Reading a minibinder interface on a Weeksellaceae esterase

A serine in a Gly-X-Ser-X-Gly motif, the classic signature of a serine hydrolase, stood out at the binding site of the target, an esterase from Weeksellaceae. Its partner was an 89-residue minibinder. All structures and binding effects described here were computed, not measured.

Target sequence: MNNRLKCLLLNLFLLLSLSGKAQEKISIGEKKNLSSAILNENREIWIHLPKTYNDSSIHPAKYPVIYLLDGEINFESYAGMSDFLAKPPYADMPECIVVGIKNTERTRDLTPTKSHKKSPVNPDVVLFGDSGGSENFVRFIQEELKPFINKNYRTLDYSILVGHSFGGLFAVNVLLTHPEYFNAYVANDPSLWWDNKILITKTKEYLDKNKKFPDHKFLYVSQADNEEQNKNWNSDMTQAIEEFRGIVEKNGSLNYKHHFFENEVHGTVSYPGNYDALKYIFKGFRTDIKKLSKNPQLLEEEYKKFSQKAGAEFIPSESYLNVILKFMKTNGFKESETYFDGLKNKLYPQKN

Starting binder sequence: GPSPEEAELIREARRVIAAALRLIPKNTAESLIDAYNDLVRLVRKFRKVDVKDPEAKRLELEAMEYAILANLLYIEFTGLSFDFKKDVK

In the starting model, the binder met the target mainly through its third helix, which ran from the target loop bearing Val121 and Phe128 to that serine, Ser165. Each round made one mutation in the incumbent, the best design up to that point.

1. Against the incumbent, P25T was predicted to leave a poorer binder. Pro25, in the binder's first helix, had only grazed target Thr104 and Glu105, and the threonine variant could not be placed reliably on the target. Such faint contacts did not explain the loss, although a change in local backbone shape was one possibility. Proline stayed.

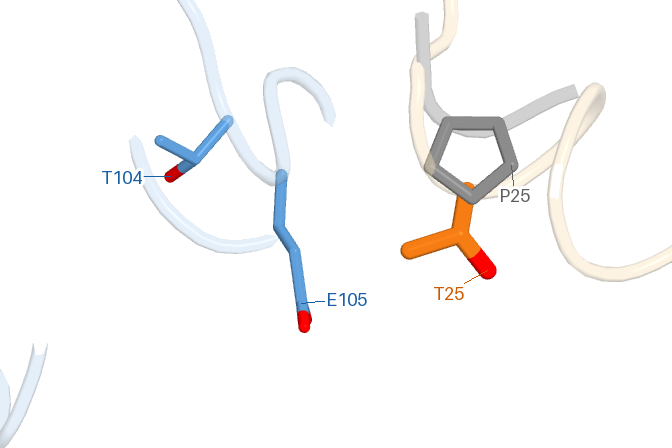
P25T beside target Thr104 and Glu105, with the old side chain in gray, the new one in orange and target residues in blue. Here and below, any dashes link polar atoms that lie close in one sampled model; only those that persist from model to model count as bonds in the text.

2. Due to T78G, the modelled interaction was severely undermined. Thr78, at the end of the binder's third helix, had formed a backbone-to-backbone hydrogen bond with target Gly267, whereas the variant gave no dependable bound structure. Glycine can make the same bond, but its flexibility may have loosened the turn that positioned it. The mutation was dropped.

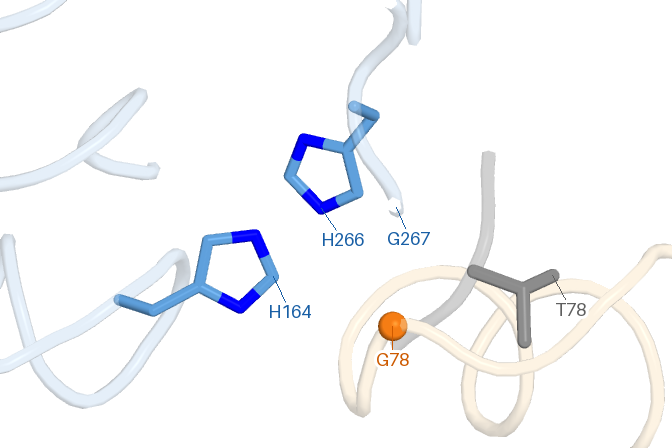
T78G with target His164, His266 and Gly267.

3. When T78L was applied, binding was predicted to weaken. Leucine merely brushed target His266 and Gly267, without the backbone hydrogen bond. Binder Leu61, Ile68 and Leu80 also lost their packing against target Asn122, Leu127 and Gln229, respectively. Since leucine suits helices well, helix stability alone seemed insufficient here, and the compact, polar threonine probably fitted better. Thr78 was retained.

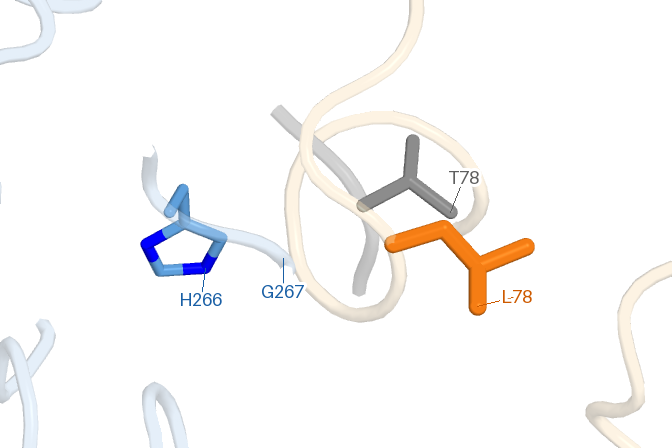
T78L next to target His266 and Gly267.

4. With F77L, the binder was expected to hold the target about as before. Phe77, in the third helix, had rested against target Ile73 and Arg106. Leucine made only glancing contact with these and with His164 and His266, while binder Leu80 came away from target Gln229. A smaller hydrophobic side chain apparently sufficed, but it brought no advantage, and phenylalanine remained.

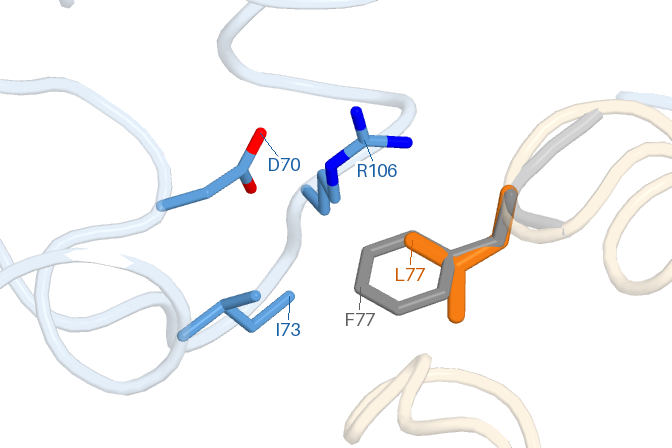
F77L among target Asp70, Ile73 and Arg106.

5. As a result of L69M, predicted affinity was neither clearly gained nor lost. Leu69, midway along the third helix, had packed against target Phe128, which methionine only skimmed. Contacts from binder Leu61 to target Asn122 and from binder Leu80 to target Gln229 also disappeared. The exchange preserved hydrophobic character and approximate size, which may explain the tolerance. The incumbent stood.

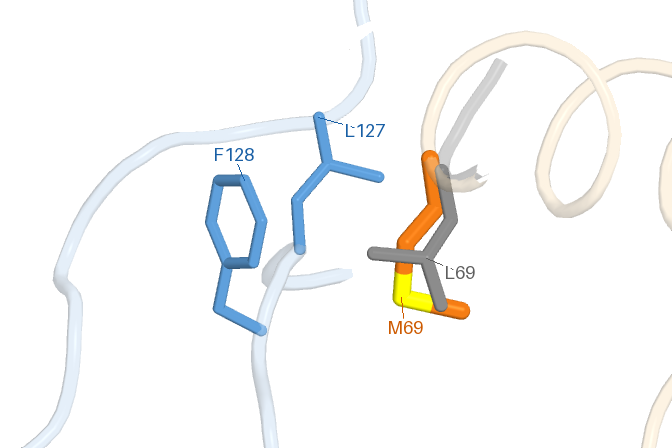
L69M alongside target Leu127 and Phe128.

6. Carrying E76V, the modelled complex appeared far less stable than the incumbent. Glu76, late in the third helix, had formed a salt bridge with target Arg106 and hydrogen bonds with Ser165, Ser191 and the backbone of Phe166, a residue it also lay against. Its own backbone bonded to target Ser165 and His266. No trustworthy complex emerged with valine, whose short, nonpolar side chain presumably could not replace a carboxylate among so many polar partners. Glutamate was kept.

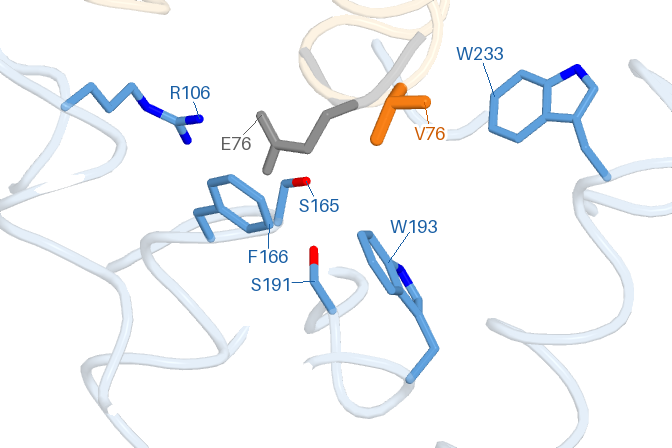
E76V with target Arg106, Ser165, Phe166, Ser191, Trp193 and Trp233.

7. Compared with the incumbent, I75N was predicted to make a better binder. At this third-helix position, both isoleucine and asparagine lay against target Trp233. Elsewhere, binder Pro25 gained packing against target Glu105, and binder Leu80 lost it with target Gln229. An amide can rest on an aromatic ring while staying hydrated, which may have suited this spot, though the contacts did not settle the cause. I75N was carried forward.

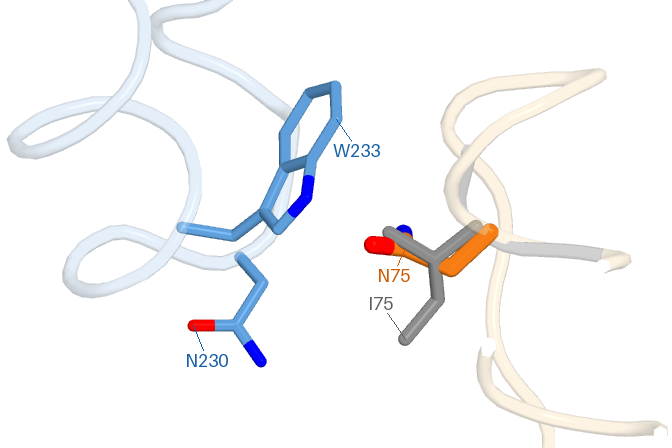
I75N near target Asn230 and Trp233.

8. Owing to F77A, the computed interaction was greatly weakened. The mutation removed the binder ring that had leaned on target Ile73 and Arg106, and the variant's position on the target became uncertain. Read with round 4, this suggested a need for hydrophobic bulk more than for aromaticity: leucine supplied enough, and a methyl group did not. Phe77 stayed.

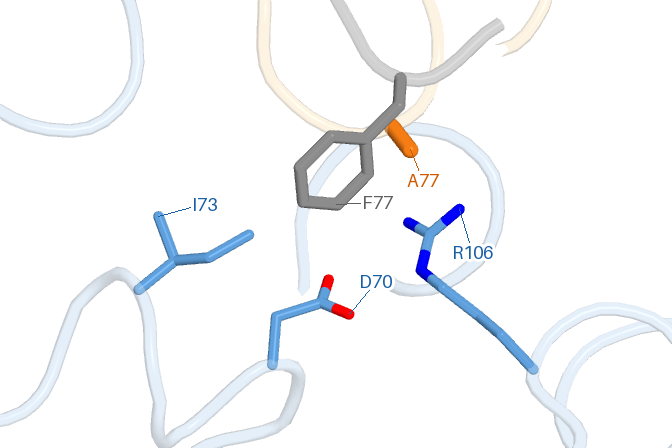
F77A with target Asp70, Ile73 and Arg106.

9. Once E65S was applied, binding was predicted to strengthen. Glu65, in the third helix, had hydrogen-bonded to target Asn122. Serine bonded to target Ser119 instead and kept the packing against Val125. Binder Leu69 gained contact with target Leu127, and binder Pro25 made a backbone-to-backbone hydrogen bond with target Arg106, while binder Leu61 and Leu72 lost their packing against target Val121 and Leu127, respectively. The shorter side chain may have let the helix settle more comfortably along this loop. E65S joined I75N in the incumbent.

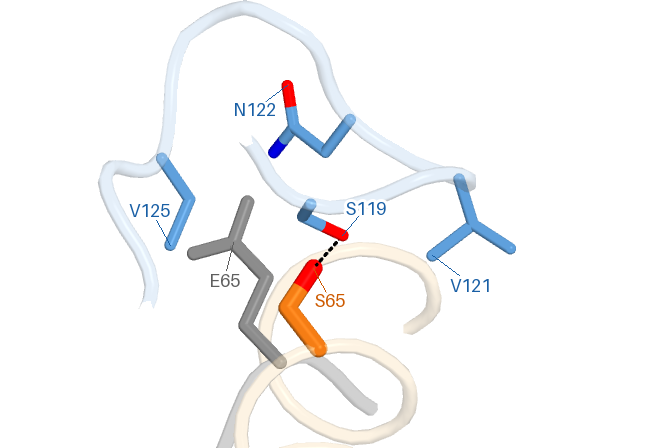
E65S beside target Ser119, Val121, Asn122 and Val125.

10. With E76S, the binder was expected to engage the target far less avidly. Binder Glu76 had still held its salt bridge to target Arg106 and its hydrogen bonds around Ser165, and no reliable bound arrangement was found for serine. Taken with the valine result, this suggested that being polar was not enough, and that the site called for glutamate's reach, its charge or both. The mutation was discarded.

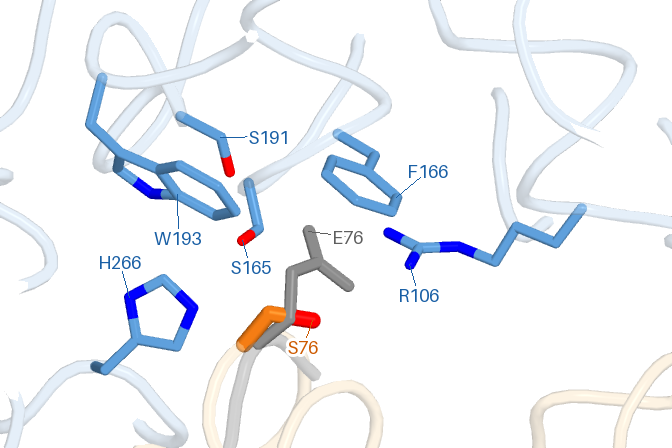
The E76S variant laid onto the earlier design's pose, with target Arg106, Ser165, Phe166, Ser191, Trp193 and His266.

11. As a result of N75Q, predicted affinity was gained. Glutamine sat against target Trp233 just as the binder's asparagine had, so the contacts offered no clear explanation. Its extra methylene may have placed the amide more favorably against the indole ring. The incumbent now carried Gln75 and Ser65.

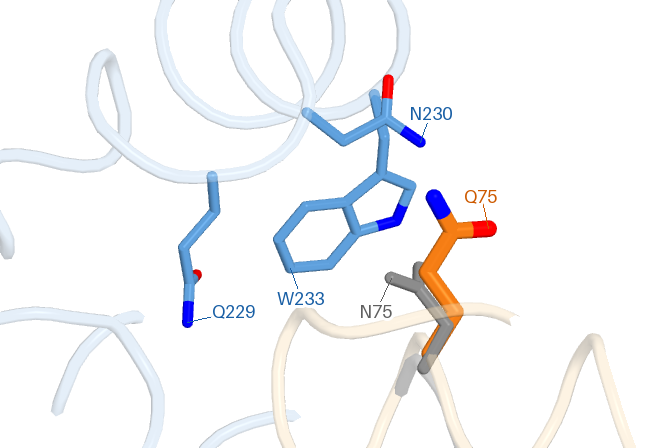
N75Q with target Gln229, Asn230 and Trp233.

12. Carrying P25R, the modelled complex appeared about as stable as the incumbent. Arginine preserved the first helix's packing against target Glu105 and added a salt bridge to it. Such pairs often yield little, because both charges must shed water and a long side chain loses freedom. Proline was evidently replaceable in this background, despite the earlier threonine result, but it was kept.

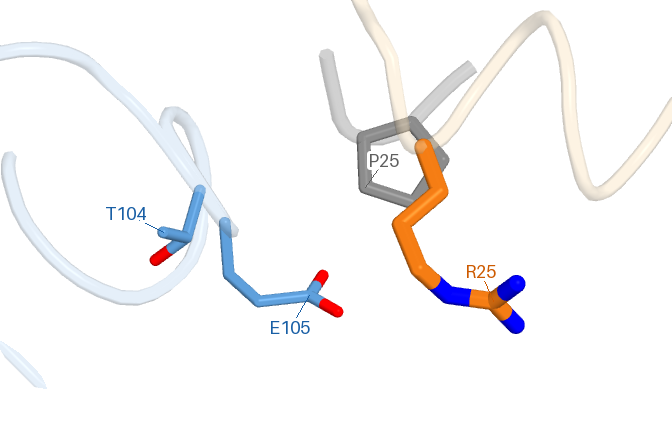
P25R next to target Thr104 and Glu105.

13. Against the incumbent, Q75I was predicted to give a poorer binder. The restored isoleucine lacked glutamine's packing against target Trp233 and only grazed His266. A new contact between binder Tyr66 and target Val125 did not compensate. Isoleucine had reached Trp233 in the starting design and still ranked below asparagine, so a preference for an amide fitted the series better than contact with the ring alone. Gln75 stayed.

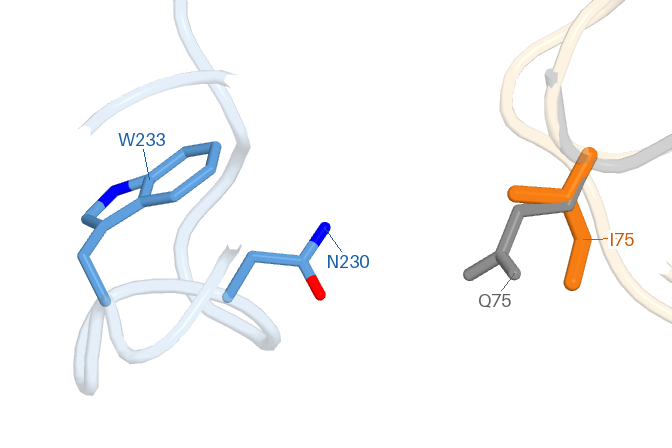
Q75I near target Asn230 and Trp233.

14. Following M64Q, the computed interaction was essentially undisturbed. Met64, in the third helix, had packed against target Val121, which glutamine touched only lightly. That hydrophobic contact probably contributed little, perhaps because binder Ile68 also covered the same valine. Methionine was retained.

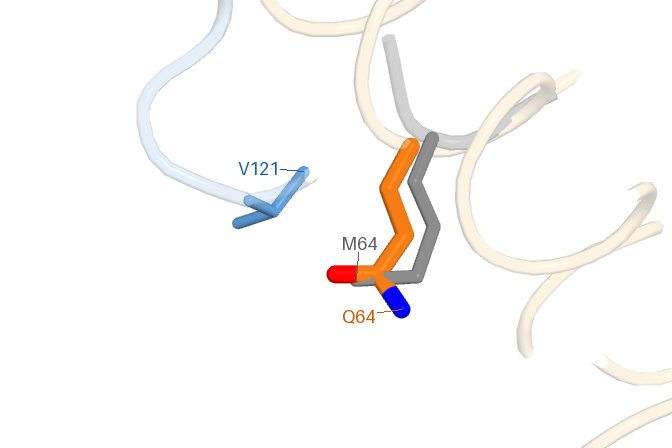
M64Q beside target Val121.

The best design overall came from round 11. It differed from the start by E65S and I75Q, ranked far above it in the predictions, and had a confidently modelled interface.

Final binder sequence: GPSPEEAELIREARRVIAAALRLIPKNTAESLIDAYNDLVRLVRKFRKVDVKDPEAKRLELEAMSYAILANLLYQEFTGLSFDFKKDVK

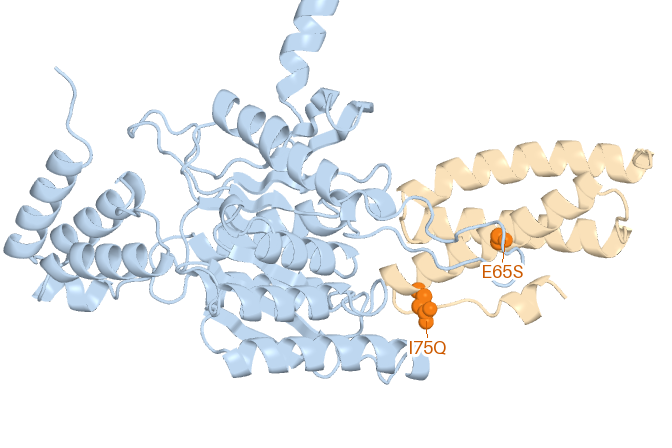
The whole final complex, with the target in pale blue, the binder in pale orange and the side chains that differ from the start as orange spheres.

Above all, the predictions favored a glutamate at binder position 76, reaching target Arg106, Ser165, Ser191 and the backbone of Phe166. Around it, they favored an amide at 75 against target Trp233, with glutamine ahead of asparagine, and a bulky hydrophobic residue at 77, either phenylalanine or leucine. Threonine was the best residue tried at 78, although its bond to target Gly267 was not among the final contacts.

Along the target loop, the models preferred a small hydrogen-bonding serine at binder position 65. Binder Ile68, Leu69, Leu72 and Leu73 supplied a hydrophobic face for target Pro120, Val121, Leu127 and Phe128, though only Leu69 of that face was varied. Methionine there, glutamine at 64 and arginine at 25 were tolerated without predicted benefit. The predictions argued most strongly against valine or serine at 76, alanine at 77 and glycine at 78, and less strongly against leucine at 78, isoleucine at 75 and threonine at 25.